# Editing a minibinder against a DUF4383 protein

The target is a DUF4383 domain-containing protein from Actinomycetes, and the sequence here may be just one domain of it.

Target sequence: MEIINSRVAALRALSAPQWYALVVGAFLLIRGTTTLIAGADFSLPGSGWRAVPQVLVALLLLAALPRPAVAWRAVLAVGCLYAAEAVIGNLDGGDILGVIPVDARDRVVHPTLAVLALLAVLARFRRRG

Starting binder, a 65-residue minibinder: SISIKFILKIFVKILKEDVEDALEKVYKKAEKEGGKNASPYTIRAIIFLEILKEFLDFLEEILDD

Predicted starting complex, target first:
Amino acid sequence: MEIINSRVAALRALSAPQWYALVVGAFLLIRGTTTLIAGADFSLPGSGWRAVPQVLVALLLLAALPRPAVAWRAVLAVGCLYAAEAVIGNLDGGDILGVIPVDARDRVVHPTLAVLALLAVLARFRRRG
Amino acid sequence: SISIKFILKIFVKILKEDVEDALEKVYKKAEKEGGKNASPYTIRAIIFLEILKEFLDFLEEILDD
Repeated sequence: MEIINSRVAALRALSAPQWYALVVGAFLLIRGTTTLIAGADFSLPGSGWRAVPQVLVALLLLAALPRPAVAWRAVLAVGCLYAAEAVIGNLDGGDILGVIPVDARDRVVHPTLAVLALLAVLARFRRRG
Repeated sequence: SISIKFILKIFVKILKEDVEDALEKVYKKAEKEGGKNASPYTIRAIIFLEILKEFLDFLEEILDD
């Protein structure tokens, strides 16, 4: 009971970047793992080149989750990454630099993760003001 | 809030589509490997993905309520 209650209280105390890290970290971990289990392809372009970075970003976010100061910086970095991927993927018309495939779902996912990261970081600093 | 629930619904829908695409791929791989005699890794992948699909279906139901 005491452990469960303290974990619930810790969840309620999470800042916006920490919530982003939890939700988006879990999302990317599941996406990347699903691709890898189905048989990742490491040709050019290849689904493995998308899935491995997704898992790595997920692990980064989940590792950053416990510390608020680390979390907002990780979220900002991840947000910048996905903003760049959204722009490049739209300009390249279906892959990122001929390596990472961009499907229809990624065209929604990449900008969404970028916008949510911006909002989470802004919410973190507006709360202080 | 409505915005958070809507975002979570989109995430679950995207994950379901990923899992369905993965299942199609792994079922086709199992057919190429001889169906019932497919690799144990291919069979385990199907089982895991089917369980994940059911879990995601459950999450989608909760979010629709």

The site is mostly helical and hydrophobic. It includes the target's Phe27, Ile30, Ile37, Ala38 and Val109, along with the positively charged Arg31 and Arg105. The binder meets it with two helices.

All structures and binding effects here are computed, not measured. Each mutant is made from, and compared with, the best design so far, called the parent sequence. Every edit is to the binder.

## Phenylalanine 48 to tyrosine, leucine 49 to phenylalanine

Both original residues lie on the second helix, against the target's Ile37. Is this mutant a gain, a loss or neutral for predicted binding?

Neutral. Tyr48 keeps its contact, and Phe49 also reaches the target's Thr34 and Ala38. Touching more surface brings no evident benefit here, and the parent sequence stays.

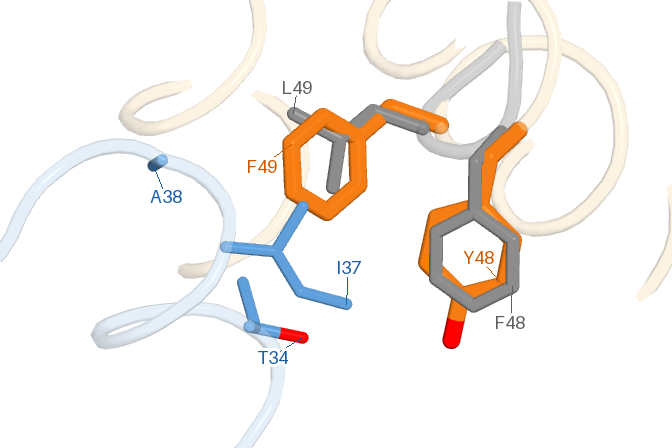
The edits at 48 and 49 beside Thr34, Ile37 and Ala38, with old side chains gray, new ones orange and target residues blue. These views use one predicted model apiece and draw its polar contacts as dashes; the text follows the consensus of the predictions, so the two can differ.

## Isoleucine 7 to tryptophan, phenylalanine 11 to tyrosine

On the first helix, Ile7 touches the target's Leu116, while Phe11 rests against its Val23, Phe27 and Leu113. How does the mutant fare against the parent sequence?

It is predicted to fare worse and is set aside. No reliable bound arrangement emerges. Tryptophan's bulk or tyrosine's hydroxyl may suit this greasy patch poorly, but their effects cannot be separated.

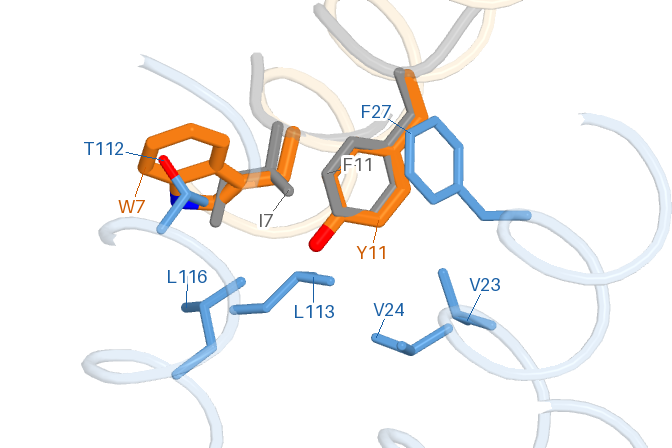
Trp7 and Tyr11 near the target's Val23, Phe27, Leu113 and Leu116.

## Glutamate 17 to methionine, valine 26 to methionine

Both sit on the first helix. Glu17 forms a salt bridge with the target's Arg105, and Val26 touches its Ala38. Is binding preserved?

Preserved and improved, in the prediction, so both edits carry forward. Met17 lies against Arg105 and hydrogen-bonds to it through its own backbone. Met26 keeps the Ala38 contact, and the binder's Tyr41 gains a hydrogen bond to the backbone of the target's Ile37. Flexible, nonpolar methionine may fit these surfaces better, though either edit could be responsible.

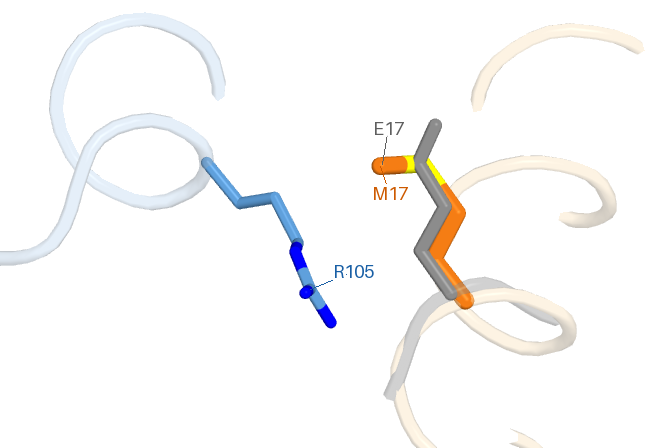
Glutamate 17 to methionine beside the target's Arg105.

## Phenylalanine 11 to leucine, lysine 53 to leucine

Phe11 spans the target's Val23, Phe27 and Leu113, while Lys53, on the second helix, has no lasting contact with the target. Tighter or looser binding?

Tighter, as modelled, and this becomes the parent sequence. Leu11 retains only Phe27, and Leu53 stays clear of the target. A smaller residue at 11 may let the helix seat more comfortably, but an indirect effect from 53 is also possible.

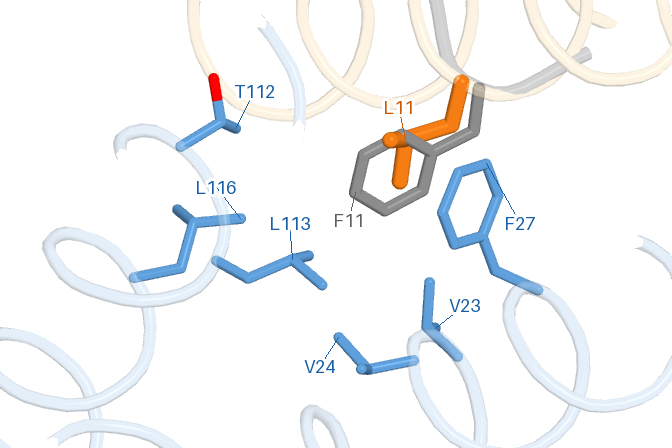
Phenylalanine 11 to leucine near the target's Val23, Phe27 and Leu113.

## Leucine 15 to proline, methionine 26 to asparagine

Leu15 nestles among the target's Phe27, Ile30 and Arg31, and Met26 covers its Ala38. Gain, loss or neutral?

A large predicted loss, so neither edit is kept. The mutant has no trustworthy placement on the target. Proline tends to disrupt helices, and asparagine puts a polar group at a nonpolar contact, so both are plausible causes.

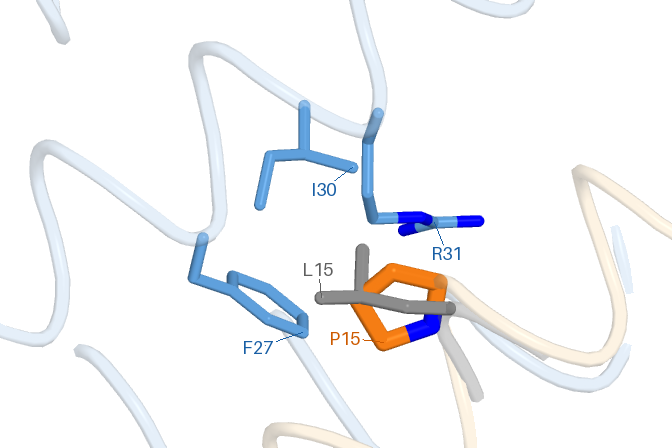
Leucine 15 to proline beside the target's Phe27, Ile30 and Arg31.

## Isoleucine 10 to leucine, aspartate 65 to glutamine

Ile10, on the first helix, only grazes the target's Val108. Asp65, at the binder's tail, has no regular partner on the target. How does this mutant compare?

It fares better in the calculation, and both edits are adopted. Leu10 settles against Val108, although the binder's Ile7 lets go of the target's Leu116. Leucine branches farther from the backbone, which may improve its reach. Gln65 makes no stable contact, but a contribution cannot be excluded.

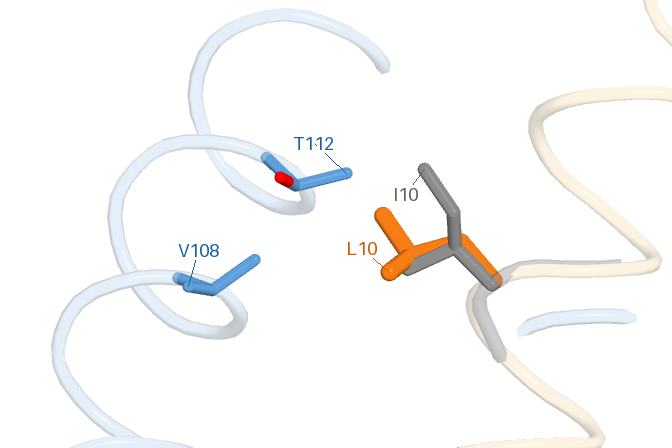
Isoleucine 10 to leucine near the target's Val108 and Thr112.

## Aspartate 21 to asparagine, alanine 45 to serine

Asp21, on the first helix, forms a salt bridge with the target's Arg105. Ala45, on the second, just brushes its Ile37. Does binding survive?

It is predicted to fall sharply, and the parent sequence stands. Asn21 hardly meets Arg105, while Ser45 remains marginal. The binder's Met17 also loses its hydrogen bond to Arg105, and its Lys25 loses hold of the target's Ala38. Asparagine resembles aspartate without the charge, so the missing salt bridge is the likelier cause.

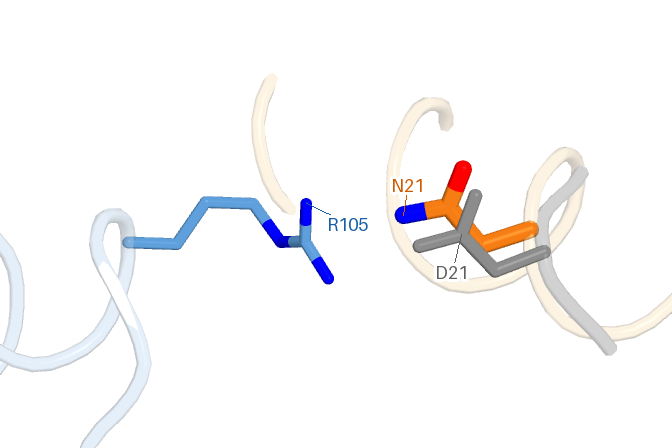
Aspartate 21 to asparagine beside the target's Arg105.

## Glutamate 61 to serine, aspartate 64 to asparagine

These acidic residues lie late in the second helix, and neither keeps contact with the target. Is the mutant tighter or looser?

Neither, really: computed binding is about the same, and the edits are not kept. The replacements also stay off the target, suggesting that charge at this end matters little.

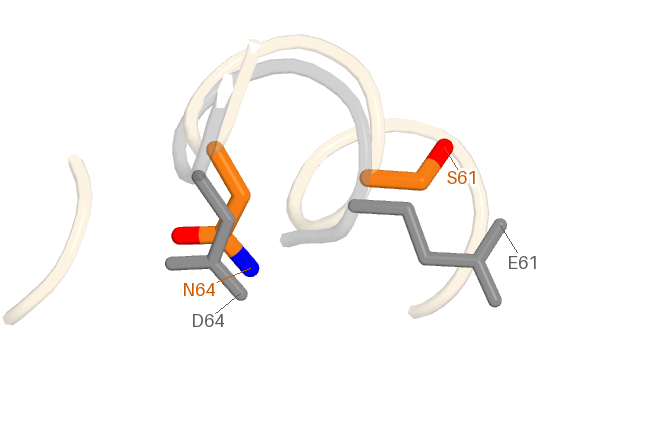
The edits at 61 and 64, with no target residue near enough to draw.

## Leucine 15 to tryptophan, methionine 26 to lysine

Leu15 contacts the target's Phe27, Ile30 and Arg31, while Met26 leans on its Ala38. Should we expect a gain, a loss or no change?

A large predicted loss, with no dependable bound structure, and the mutant is dropped. Tryptophan may be too big for leucine's space, and lysine brings a charge to a nonpolar contact.

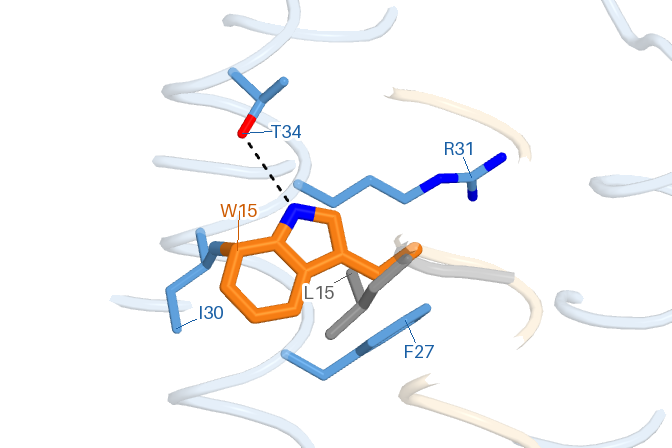
Leucine 15 to tryptophan among the target's Phe27, Ile30, Arg31 and Thr34.

## Leucine 15 to tyrosine, aspartate 18 to leucine

One turn from Leu15 and its contacts with the target's Phe27, Ile30 and Arg31, Asp18 forms salt bridges to both Arg31 and Arg105. How does this pair of edits fare?

Far worse, by prediction, so the parent sequence is unchanged. The complex cannot be modelled with confidence. Leucine cannot balance the arginines' charge, and tyrosine may crowd its neighbours.

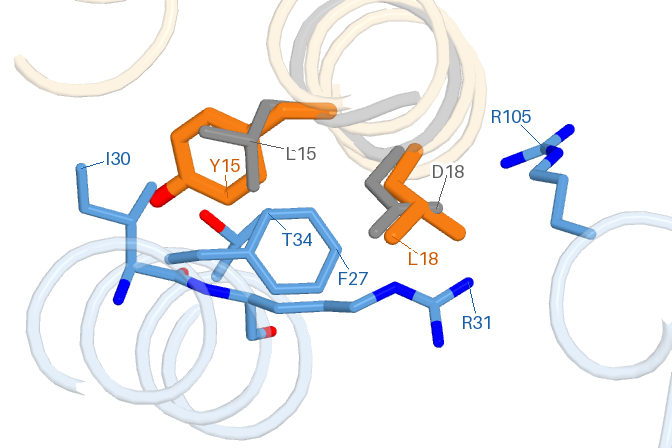
Tyr15 and Leu18, laid onto the parent's pose, near the target's Phe27, Ile30, Arg31 and Arg105.

## Leucine 10 to isoleucine, methionine 17 to glutamate

These edits restore two starting residues. Leu10 touches the target's Val108, and Met17 lies along its Arg105. Is binding preserved?

No, it is predicted to weaken, so Leu10 and Met17 stay. Ile10 loses steady contact with Val108. Glu17 regains its salt bridge but lacks the backbone hydrogen bond. The result supports the earlier edits as a pair, and shows that adding a salt bridge does not guarantee a better design.

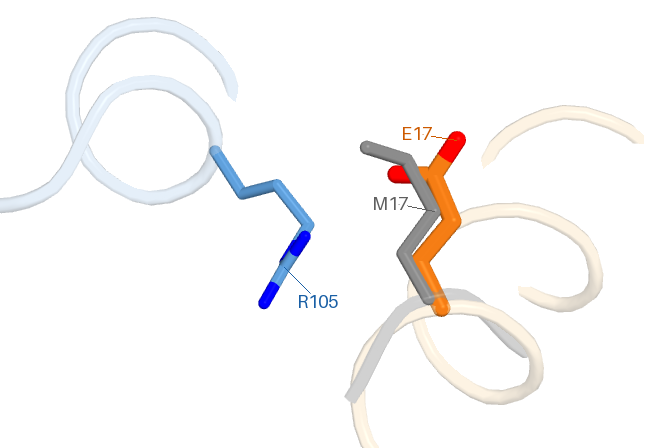
Methionine 17 to glutamate beside the target's Arg105.

## Aspartate 18 to tyrosine, tyrosine 41 to isoleucine

Asp18 pairs with the target's Arg31 and Arg105. Tyr41, on the second helix, hydrogen-bonds to the backbone of its Ile37. Tighter or looser?

Much looser in the prediction, with no convincing bound arrangement, and the edits are discarded. Tyrosine lacks aspartate's charge, and isoleucine's side chain cannot hydrogen-bond, so either change could be costly.

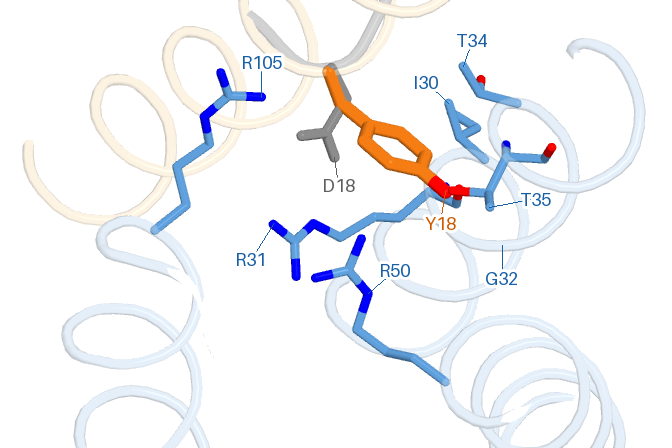
Aspartate 18 to tyrosine, laid onto the parent's pose, near the target's Arg31, Thr34 and Arg105.

## Lysine 25 to glycine, leucine 52 to methionine

Lys25, on the first helix, touches the target's Ala38 and hydrogen-bonds to the backbone there and at Gly39. Leu52, on the second, meets its Ile30. Gain, loss or neutral?

A computed loss, so the parent sequence remains. Met52 keeps its contact and the binder's Ile7 regains the target's Leu116, but Gly25 holds on to nothing. Removing the lysine probably matters most, and glycine may also loosen the helix.

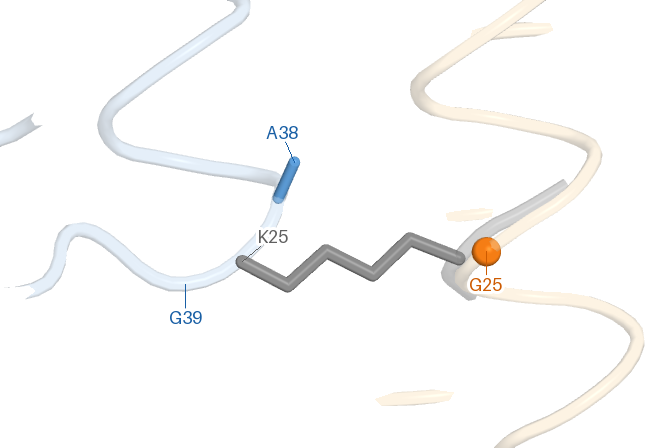
Lysine 25 to glycine beside the target's Ala38 and Gly39.

## Isoleucine 14 to serine, alanine 45 to phenylalanine

Ile14, on the first helix, fits among the target's Phe27, Arg105 and Val109, while Ala45 skims its Ile37. How does the mutant measure up?

It is predicted to fare much worse and is not kept. Its position on the target becomes uncertain. Small, polar serine probably leaves a hydrophobic gap, and phenylalanine may not fit where alanine does.

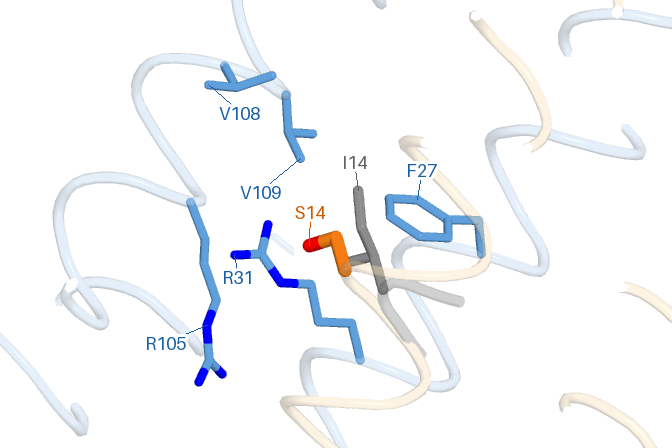
Isoleucine 14 to serine among the target's Phe27, Arg105 and Val109.

## Leucine 11 to phenylalanine, methionine 26 to phenylalanine

Leu11 rests on the target's Phe27, and Met26 on its Ala38. Does binding hold up?

No, modelled binding drops steeply, and the parent sequence stays. Phe11 again reaches the target's Val23 and Leu113, and Phe26 adds its Ile37. Yet the binder's Lys25 loses its packing against Ala38 and its hydrogen bond to the target's Gly39. The rigid rings may shift the helix, trading useful contacts for less useful ones.

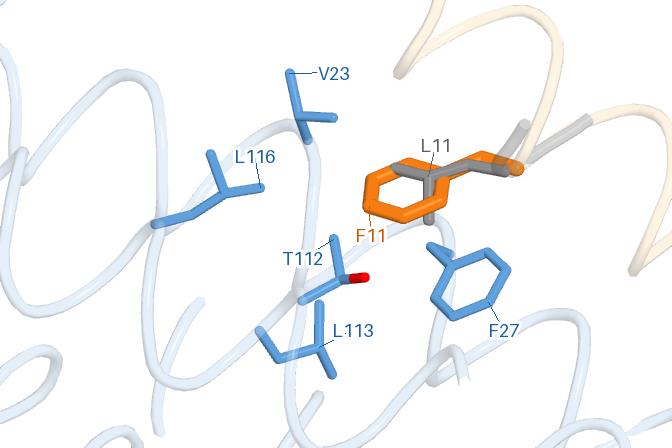
Leucine 11 to phenylalanine near the target's Val23, Phe27 and Leu113.

## Leucine 11 to tyrosine, leucine 52 to histidine

These leucines touch the target's Phe27 and Ile30, respectively. Is binding tighter or looser?

Far looser, as computed, so both leucines remain. Tyr11 extends to the target's Thr112 and Leu113, and His52 swaps Ile30 for a hydrogen bond to its Thr33. Other contacts appear, but the binder's Met17 loses its hydrogen bond to the target's Arg105, and Lys25 stops packing against the target's Ala38. Larger, more polar side chains may be unsettling the fit.

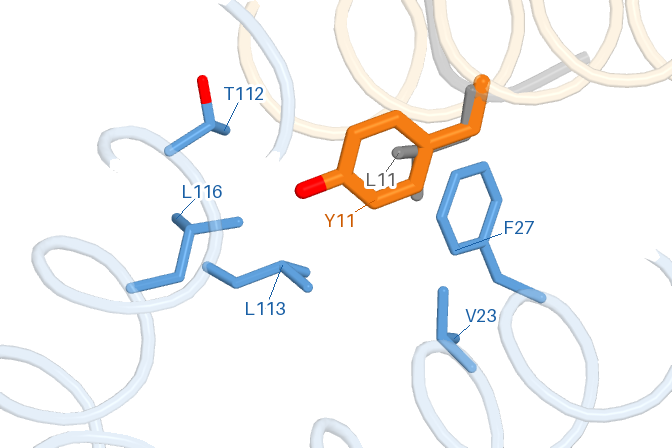
Leucine 11 to tyrosine near the target's Phe27, Thr112 and Leu113.

## Tyrosine 41 to phenylalanine, leucine 52 to phenylalanine

Tyr41 hydrogen-bonds to the backbone of the target's Ile37, and Leu52 lies against its Ile30. Gain, loss or neutral?

A large predicted loss, and the edits are left behind. Phe41 touches Ile37 but has no hydroxyl to bond with, while Phe52 still meets Ile30. The binder's Leu49 slips off Ile37, and its Lys25 loses the hydrogen bond to the target's Ala38. The missing hydroxyl, the added bulk or both may be responsible.

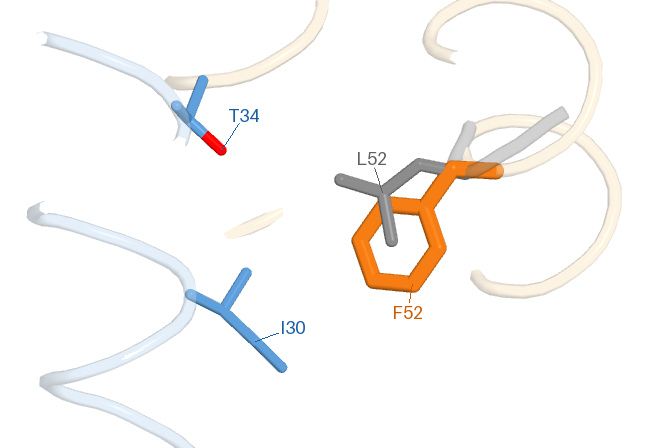
Leucine 52 to phenylalanine beside the target's Ile30 and Thr34.

## The final design

The best design is the mutant that introduces Leu10 and Gln65, and it also inherits Leu11, Met17, Met26 and Leu53. It is predicted to bind far better than the start, with a confidently modelled interface.

Final sequence: SISIKFILKLLVKILKMDVEDALEKMYKKAEKEGGKNASPYTIRAIIFLEILLEFLDFLEEILDQ

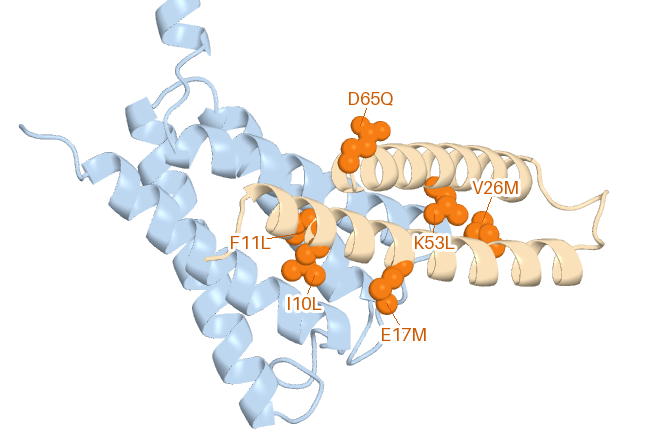
The final complex, with the target pale blue, the binder pale orange and side chains that differ from the start as orange spheres.

## What this target wants

Because the edits come in pairs, preferences at single positions are inferences.

The predictions favor medium-sized, nonpolar side chains along the binder's first helix. Leu10 meets the target's Val108, while Leu11, Ile14 and Leu15 gather around its Phe27. Met17 lies along the target's Arg105, and Met26 covers its Ala38. On the second helix, Leu52 meets the target's Ile30, and Phe48 and Leu49 rest on its Ile37, with some tolerance for aromatic replacements at 48 and 49.

They also favor specific polar anchors on the binder: negatively charged Asp18 and Asp21 facing the target's arginines, and Lys25 and Tyr41 hydrogen-bonding to its backbone from Ile37 to Gly39.

The changes to avoid are stripping those anchors, placing aromatic rings at binder positions 11, 15, 26 or 52, putting proline at 15, and making 14 or 26 polar. Extra contacts do not reliably improve predicted binding, especially when the existing anchors are disturbed.